# Tuning a nanobody against the N-terminal acetyltransferase NatA

Target, the N-terminal acetyltransferase NatA: MNIRCARPEDLMNMQHCNLLCLPENYQMKYYFYHGLSWPQLSYVAEDEDGKIVGYVLAKMEEDPEDQVPHGHITSLAVKRSHRRLGLAQKLMDQASRAMVECFDAQYVSLHVRKSNRAALHLYTNTLKFSISEIEPKYYADGEDAYAMRRVLKDFKDKSTKDTPSVKAIKDTPGKKDKSKKDGDTSKEKTDTTNKETRES

Starting nanobody, numbered sequentially along its chain: EVQLQESGGGLVQAGGSLRLSCAASGSLSKFAILGWYRQAPGKQREVVAVILSGGIIKYVDSVKGRFTISRDNAKNTVYLQMNSLKPEDTAVYYCNVDDKRRPFVEEWGKGTLVTVSS

Structure prediction before any mutation:
């Protein structure tokens, strides 16, 4: 199983993976928007045969309201056959690391359907996102979204070379955060910001 | 909801030029993709040119070197300069925009007819 940066030739196979995982389909022009504008931020998971079994499609938020550079996860999908292998977490971590390294991102955001309990559990408990607000009628079918964010300082601390302080010994109050519920239970219908069209 | 209005179509002789305009009712800064598409009679709609919010521009091969897409953010308008027009460029030309935050939210103009006579 290999995680690598997405290349332009991967975009059709990422869309195909999305069709197998979600009922809504992004148009190819939206995949090109991401791949051309932020070639560093999208990643694919490959099986031993080189077939794409999962991906993350990510961008930097343009003109952020808070003037703080941050990334956004547009789509995260892992094929059902390859779930429960830590792929969603690995894909998300690679994208998040790239956001920090290439664009000095301070946090990453995403949207998830209020009804998508599996994805909400994954983002909250495994990927350490927090709900920042509820956006009413965010999805085309009128469903509300949780807007979620994760502060990315952990990735900056890992790249620091000249600060071997007590801070380097992570203060883990109460030893939280070992409740690694299978972070790969993001169903085929993994969250996207708003590309999931209602098929009704 | 953004409304789009195309203008500038018409009849032109082969080798001639036209400039299409697409006026948006709101700010262009909200869109990830601004584009011109065309549909000839009996054919599927095809992309002609797109400009991404970061400035990247792409053209279909058949118009490269002849057409130029541009934008004026102050006027909320997208342009298509069409030079060296050929009869095969005859089509209804449509403006399309895709929202930055909601990638399945797009708006189409009503189209403007371009006829290139030989």
């Amino acid at each position: 199983m290999n995680i690598r940066c997405a290349r332009p030739e991967d975009l059709m196979n990422m869309q195909h993976c999305n069709l197998l995982c979600l009922p809504e389909n992004y148009q190819m022009k939206y995949y090109f928007y991401h791949g051309l504008s932020w070639p560093q931020l999208s990643y694919v998971a490959e099986d031993e045969d080189g077939k794409i079994v999962g991906y993350v499609l990510a961008k930097m938020e343009e003109d952020p309201e808070d003037q703080v550079p941050h990334g956004h996860i547009t789509s995260l999908a892992v094929k059902r056959s390859h779930r429960r292998l830590g792929l969603a977490q690995k894909l998300m971590d690679q994208a998040s690391r790239a956001m920090v390294e290439c664009f000095d991102a301070q946090y990453v955001s995403l949207h998830v359907r209020k009804s998508n309990r599996a994805a909400l559990h994954l983002y909250t408990n495994t990927l350490k996102f927090s709900i920042s607000e509820i956006e009413p009628k965010y999805y085309a079918d009128g469903e509300d979204a949780y807007a979620m964010r994760r502060v990315l300082k952990d990735f900056k601390d890992k790249s620091t070379k000249d600060t071997p302080s007590v801070k380097a010994i992570k203060d883990t109050p109460g030893k939280k955060d070992k409740s690694k519920k299978d972070g790969d239970t993001s169903k085929e219908k993994t969250d996207t910001t708003n590309k999931e069209t209602r098929e009704s | 909801e953004v409304q789009l209005q195309e203008s500038g179509g018409g009849l032109v002789q082969a080798g001639g030029s036209l400039r299409l305009s697409c006026a948006a009712s709101g700010s262009l800064s909200k869109f990830a993709i601004l584009g011109w598409y065309r549909q000839a009679p009996g054919k599927q709609r095809e992309v002609v040119a797109v400009i991404l919010s970061g400035g990247i521009i792409k053209y279909v091969d058949s118009v490269k070197g002849r057409f130029t897409i541009s934008r004026d953010n102050a006027k909320n308008t997208v342009y298509l300069q069409m030079n060296s027009l050929k009869p095969e460029d005859t089509a209804v030309y449509y403006c399309n925009v895709d929202d930055k935050r909601r990638p399945f939210v797009e708006e189409w103009g009503k189209g403007t007819l371009v006829t290139v006579s030989s």

All structures and binding effects here are computed predictions, so experiments might show something different.

## Step 1: S53T+P103Y

With S53T+P103Y, computed binding goes down sharply. In the starting binder, S53 in CDR2 hydrogen-bonds to target Y33 and E62, while P103 in CDR3 rests against target Y26 and Y30. Threonine adds a methyl group beside the bonding hydroxyl, and tyrosine puts a large ring in place of a compact, rigid proline. The variant cannot be placed reliably on the target, and the harm cannot be assigned to either replacement. The starting design stays.

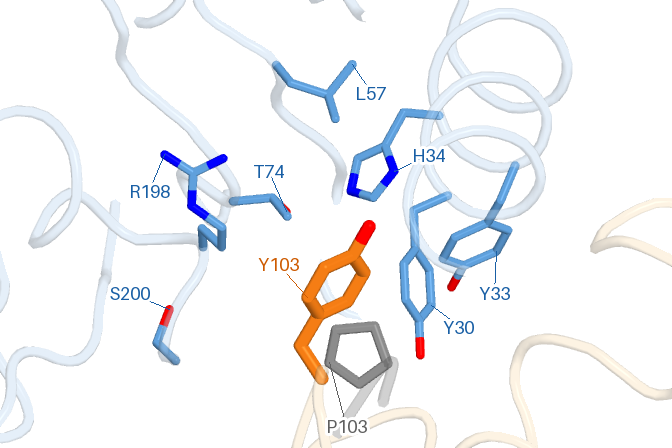
P103Y, with the old side chain in gray, the new one in orange, and target residues including Y30, Y33 and H34 in blue. The close-ups each come from a single predicted structure, whose polar contacts are dashed; some don't hold up in repeat predictions, and the text doesn't count them.

## Step 2: G54T+F104Y

G54T+F104Y gives a better predicted binder. Binder G54 in CDR2 only grazes target E62, whereas threonine hydrogen-bonds to target S37 and fits against S37 and W38. In CDR3, F104 lies against target T197, while Y104 merely brushes target Y138, Y139 and A140, and the binder moves somewhat. Threonine's hydroxyl and methyl plausibly suit a patch that is both polar and aromatic, though the two replacements are not separated. Both are carried forward.

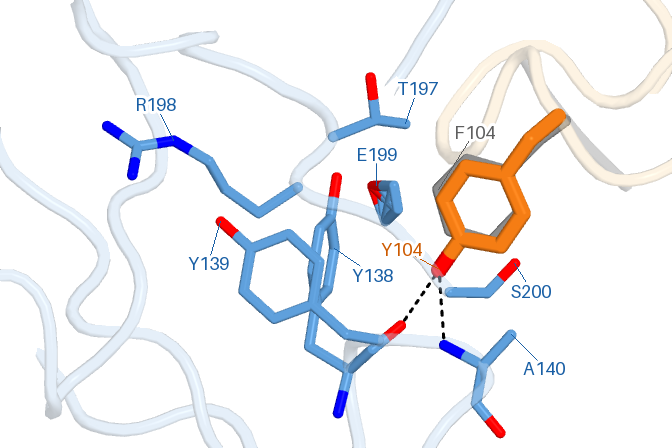
F104Y, shown with target Y138, Y139, A140 and T197.

## Step 3: R101N+Y104G

R101N+Y104G leaves computed binding about the same. In CDR3, R101 has only glancing contact with target H111, E135 and Y138, and the shorter asparagine finds a hydrogen bond to target K59. Glycine at binder position 104 gives up tyrosine's faint contacts and makes no lasting ones. A gain and a loss may cancel, or both may be minor. Neither replacement is kept.

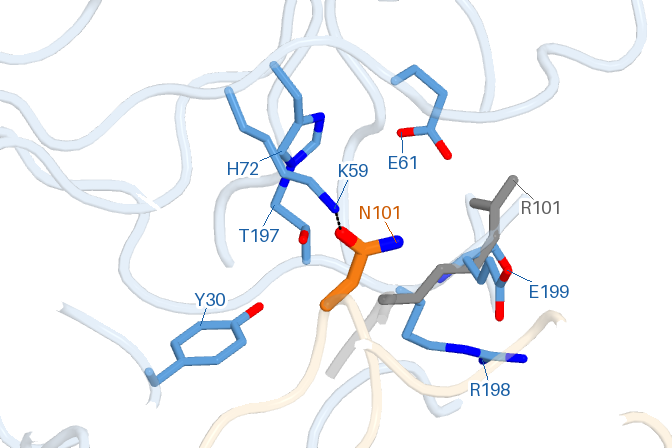
R101N, shown with target Y30, K59, E61 and H72.

## Step 4: A32P+K58R

A32P+K58R is expected to reduce affinity. Binder position 32 in CDR1 meets target Y33 as either alanine or proline, and position 58 in CDR2 meets target L36 as either lysine or arginine. These unchanged partners do not explain the loss. The binder does dock differently, perhaps because proline constrains the loop backbone or arginine needs more room. The pair is dropped.

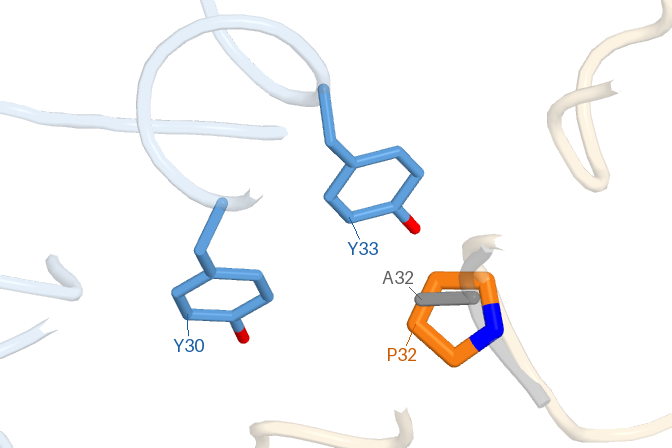
A32P with target Y30 and Y33, the old binder overlaid on the new pose.

## Step 5: I33Y+Y104I

I33Y+Y104I makes a poorer predicted binder. Binder I33 in CDR1 nestles among target K29, Y30 and Y33, but a tyrosine there keeps only K29, suggesting that its long, flat ring fits this spot less well. In CDR3, I104 exchanges tyrosine's light contacts for an equally light one with target N25. The binder also moves, and its framework residue Y37 loses a hydrogen bond to target K29. Either replacement could contribute, and neither is kept.

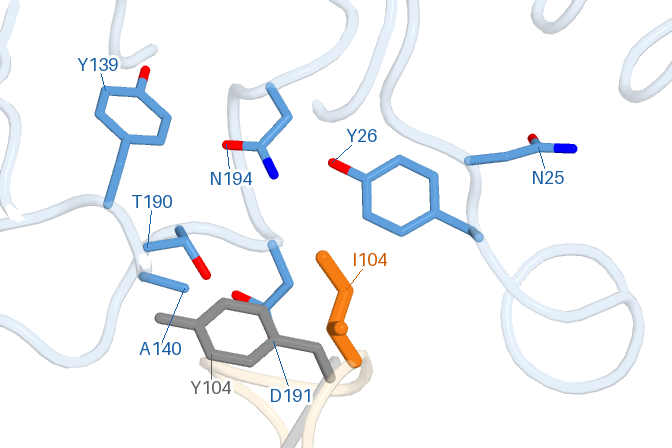
Y104I, shown with target N25, Y26, Y139 and A140.

## Step 6: P103L

P103L is expected to make little difference. Leucine at this CDR3 position leans on target Y26 and Y30 just as proline does. Both side chains offer a nonpolar surface to the aromatic rings, so proline's rigid backbone appears dispensable here. The best design so far retains P103.

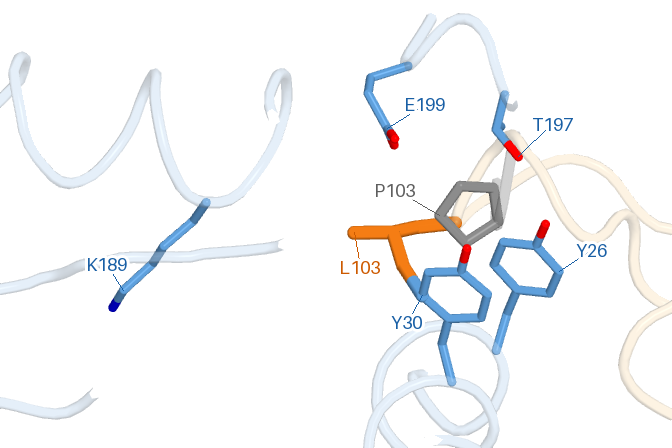
P103L with target Y26 and Y30, the old binder overlaid on the new pose.

## Step 7: Y104Q

With Y104Q, computed binding holds about level. Glutamine in CDR3 settles against target Y26, in place of tyrosine's loose association with target Y138, Y139 and A140. The binder adjusts its position and loses the hydrogen bond from its Y37 to target K29. Apparently neither that bond nor the ring at 104 is essential, although the new contact may compensate. The design from step 2 remains the best so far.

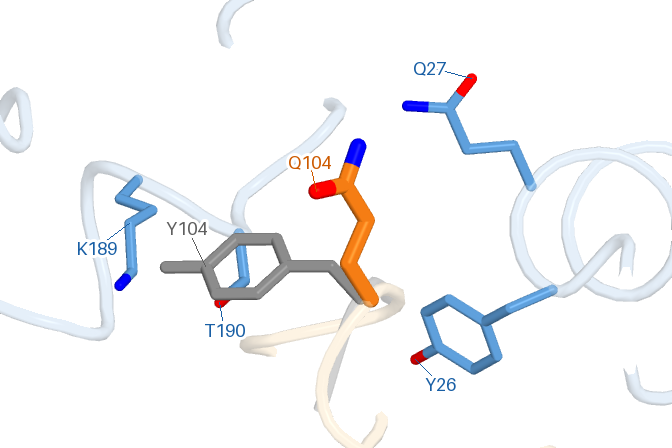
Y104Q with target Y26 and Q27, the old binder overlaid on the new pose.

## Step 8: L52I+S53N

L52I+S53N is expected to hurt badly. These CDR2 neighbors have different jobs: L52 covers target Y33 and L36, and S53 hydrogen-bonds to target E62. Isoleucine moves the side-chain branch closer to the backbone, and asparagine replaces a small hydroxyl with a larger amide. Either could upset a close fit, but no dependable bound structure emerges to show how. Both are discarded.

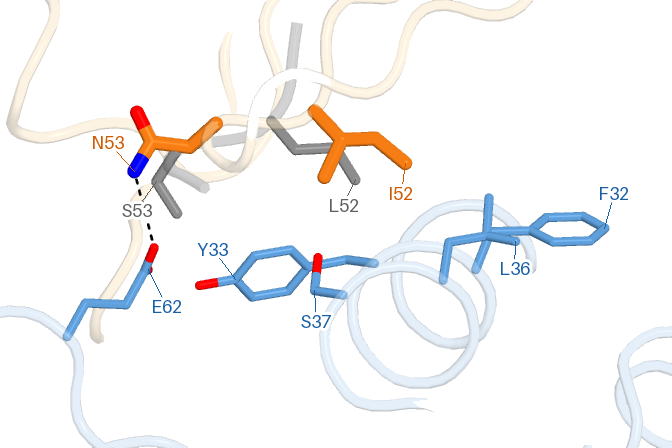
L52I+S53N, shown with target F32, Y33, L36, S37 and E62.

## Step 9: S53H

S53H alone yields a far poorer predicted binder. Serine's hydroxyl bonds to target E62, whereas the histidine variant has no clearly defined position on the target. This single replacement shows that a change at binder position 53 is enough to disrupt the modelled complex. Histidine can also form hydrogen bonds, so the likely problem is its bulk or geometry. S53 stays.

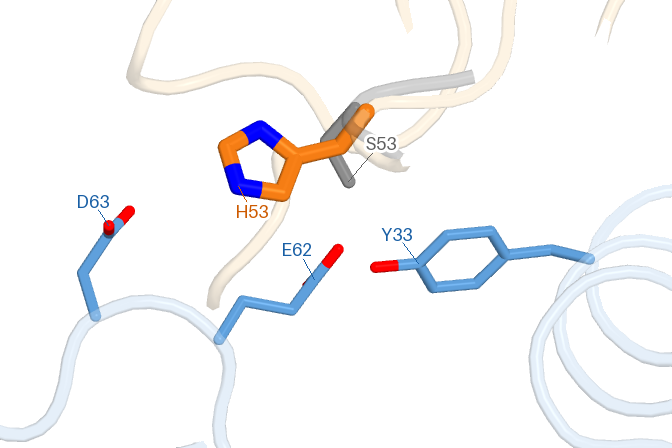
S53H, shown with target Y33, E62 and D63.

## Step 10: I33V+S53N

Computed binding goes down steeply with I33V+S53N. Valine trims a carbon from the CDR1 side chain that meets target K29, Y30 and Y33, and asparagine again replaces the serine bonded to target E62. The resulting complex is too uncertain to read contacts from, and the pair is rejected. Threonine, asparagine and histidine at binder position 53 all accompany large losses. This suggests a need for serine's small size, though only histidine is tested alone.

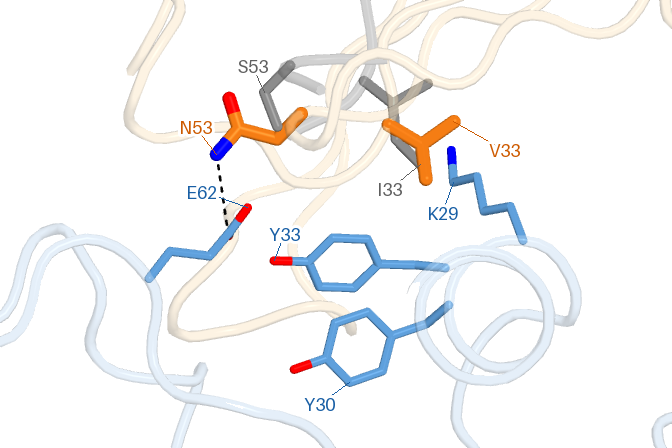
I33V+S53N, shown with target K29, Y30, Y33 and E62.

## Step 11: T54A+Y104F

T54A+Y104F is expected to reduce affinity greatly. Alanine in CDR2 gives up threonine's hydrogen bond to target S37 and its close fit with W38, and only skims target S37 and E62. In CDR3, F104 comes to lie against target Y26. The binder moves, and its K100 loses a backbone hydrogen bond to target Y30. Since position 104 tolerates glutamine, losing threonine is the likelier cause, but this remains an inference. Neither replacement is kept.

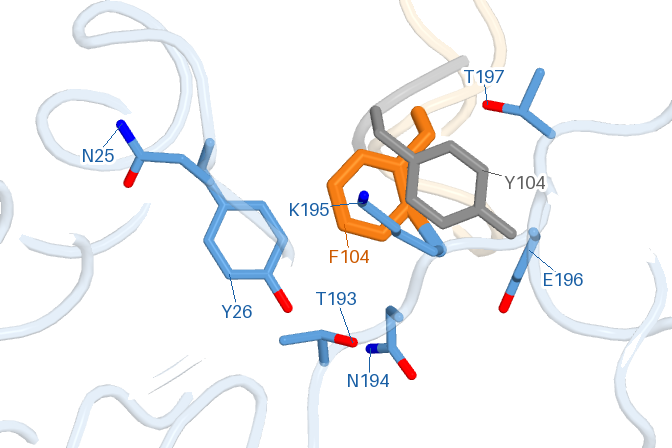
Y104F, shown with target N25, Y26 and T197.

## Step 12: L52F

L52F is expected to enhance affinity. Leucine in CDR2 contacts target Y33 and L36. Phenylalanine keeps both and also reaches target F32 as the binder resettles. These residues form a largely nonpolar face on a target helix, which a broad aromatic ring probably covers more fully. F52 joins T54 and Y104 in the best design so far.

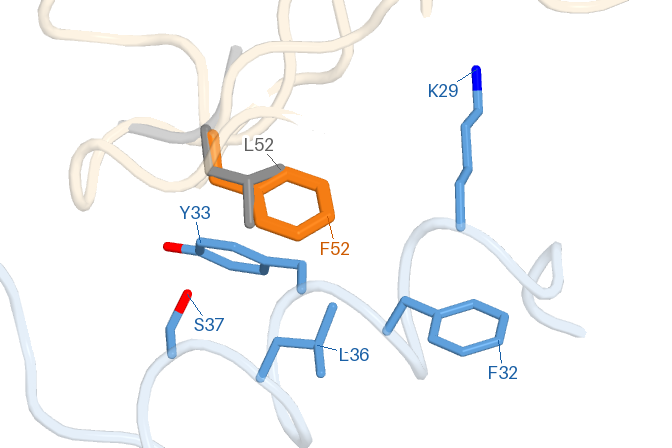
L52F, shown with target F32, Y33 and L36.

## Step 13: D98S+Y104Q

D98S+Y104Q is about as good a predicted binder as the best design so far. In CDR3, D98 lies against target K29 and forms a salt bridge with it, while serine offers an uncharged hydrogen bond to the same lysine. Glutamine at binder position 104 loosens the contact that tyrosine now makes with target A140. A neutral polar partner for K29 may therefore suffice at position 98. The pair is not carried forward.

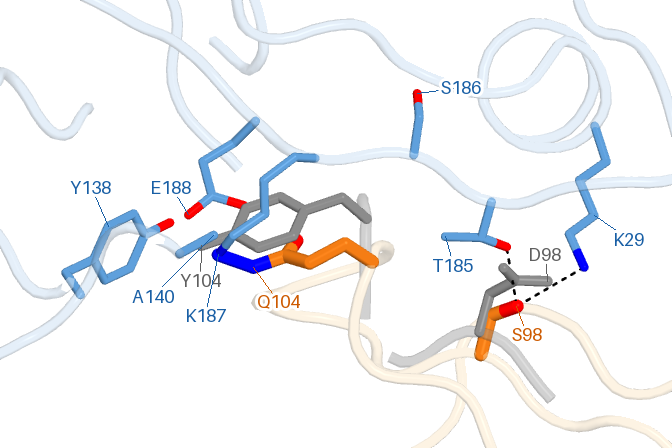
D98S+Y104Q, shown with target K29, Y138, A140 and E188.

## Step 14: I33L+R102K

I33L+R102K is expected to hurt. Leucine in CDR1 keeps target K29 and Y33 but loses isoleucine's contact with Y30. In CDR3, R102 brushes target Y138, and lysine is similarly peripheral beside target K137 and Y138. The binder repositions, and its R101 loses a backbone hydrogen bond to target Y138. Both leucine and tyrosine at binder position 33 miss target Y30, hinting that isoleucine's shape matters, though neither is tested alone. I33 and R102 stay.

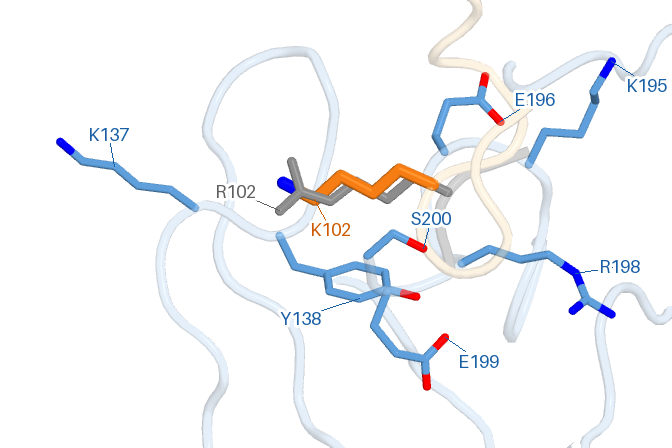
R102K, shown with target K137 and Y138.

## Step 15: D99Y+K100G

Computed binding goes up with D99Y+K100G. The contacts of these two CDR3 residues do not explain why. D99 grazes target Y30, and Y99 has no stable partner. K100 makes backbone hydrogen bonds to target Y30 and K59 and a salt bridge with E62, whereas G100 only skims target Y30 and Y33.

The gains appear elsewhere as the binder resettles. Its K58 meets target F32, its D98 hydrogen-bonds to target Y30, and its R101 reaches target D182. In exchange, binder F52 leaves target L36, binder S53 loses a hydrogen bond to target Y33, and R101 loses its backbone bond to target Y138. Glycine's flexibility may permit this rearrangement, but tyrosine could also contribute. Both replacements are carried forward.

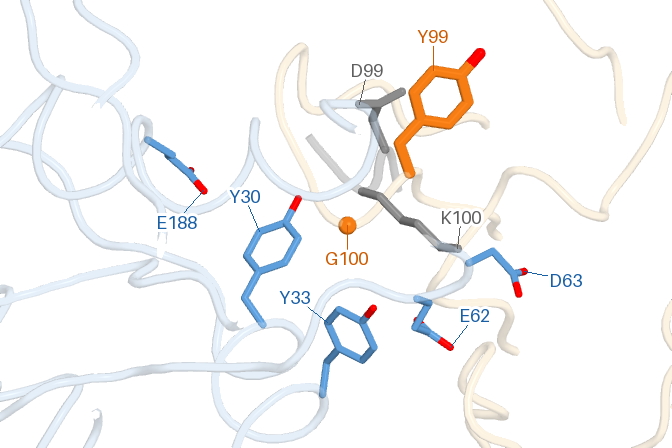
D99Y+K100G, shown with target Y30, Y33, E62 and D63.

## Step 16: G100I

G100I gives a poorer predicted binder. Like glycine, isoleucine makes only marginal contacts, in its case with target Y33, K59 and E62. The binder moves and regains the bond from its Y37 to target K29, but its K58, D98 and R101 lose their new contacts with target F32, Y30 and D182, respectively. A bulky, branched residue probably disfavors the CDR3 shape that glycine allows. G100 stays.

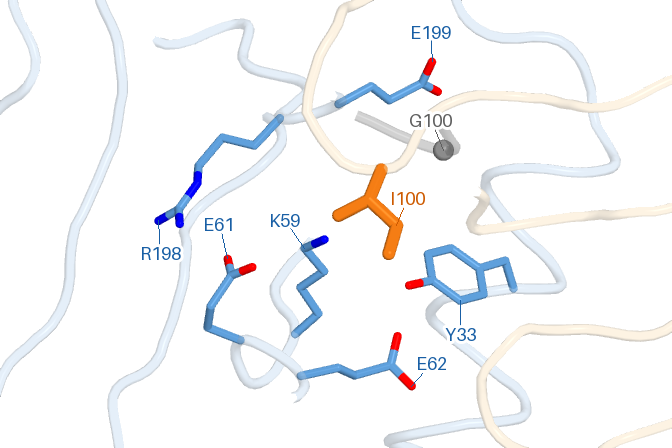
G100I with target Y33, K59 and E62, the old binder overlaid on the new pose.

## What this target wants from a binder

The best design overall comes from step 15 and carries L52F+G54T+D99Y+K100G+F104Y. It is a far better predicted binder than the starting nanobody, and its interface is modelled with confidence.

Final sequence: EVQLQESGGGLVQAGGSLRLSCAASGSLSKFAILGWYRQAPGKQREVVAVIFSTGIIKYVDSVKGRFTISRDNAKNTVYLQMNSLKPEDTAVYYCNVDYGRRPYVEEWGKGTLVTVSS

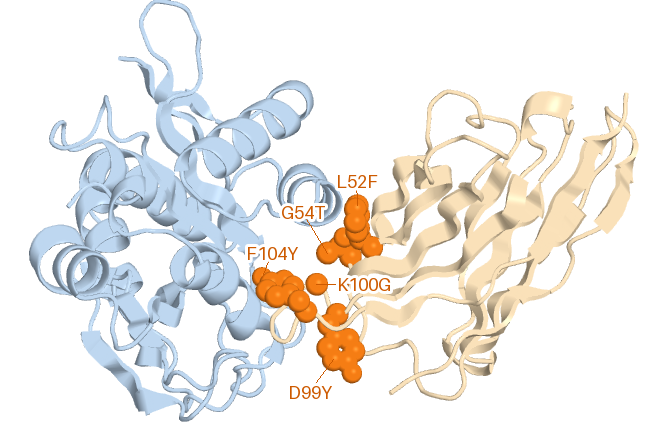
The whole final complex, with the target in pale blue, the binder in pale orange, and side chains that differ from the start as orange spheres.

The predictions favor nonpolar cover for the target's helical surface from K29 to S37. Binder A32 and I33 meet target Y33, with I33 also reaching K29 and Y30. In CDR2, an aromatic F52 covers target F32 and Y33, while binder I56 and K58 rest on target L36. Beside this patch, small hydroxyl side chains are favored: binder S53 bonds to target E62, and binder T54 to target S37.

Target K29 is met by polar partners, with a hydrogen bond from binder N96 and salt bridges from D98 and E106, although serine appears tolerable at 98 in an earlier design. In the final CDR3, glycine is favored over isoleucine at 100, and R101 and R102 pair with the acidic target residues D182 and D191. Binder Y104 ends up against target Y30 and E188, but earlier designs accept glutamine there, as well as leucine at 103.

Above all, the predictions argue against enlarging binder S53. They also disfavor isoleucine at binder position 100 and, less certainly because the replacements come in pairs, reshaping I33 or shrinking T54.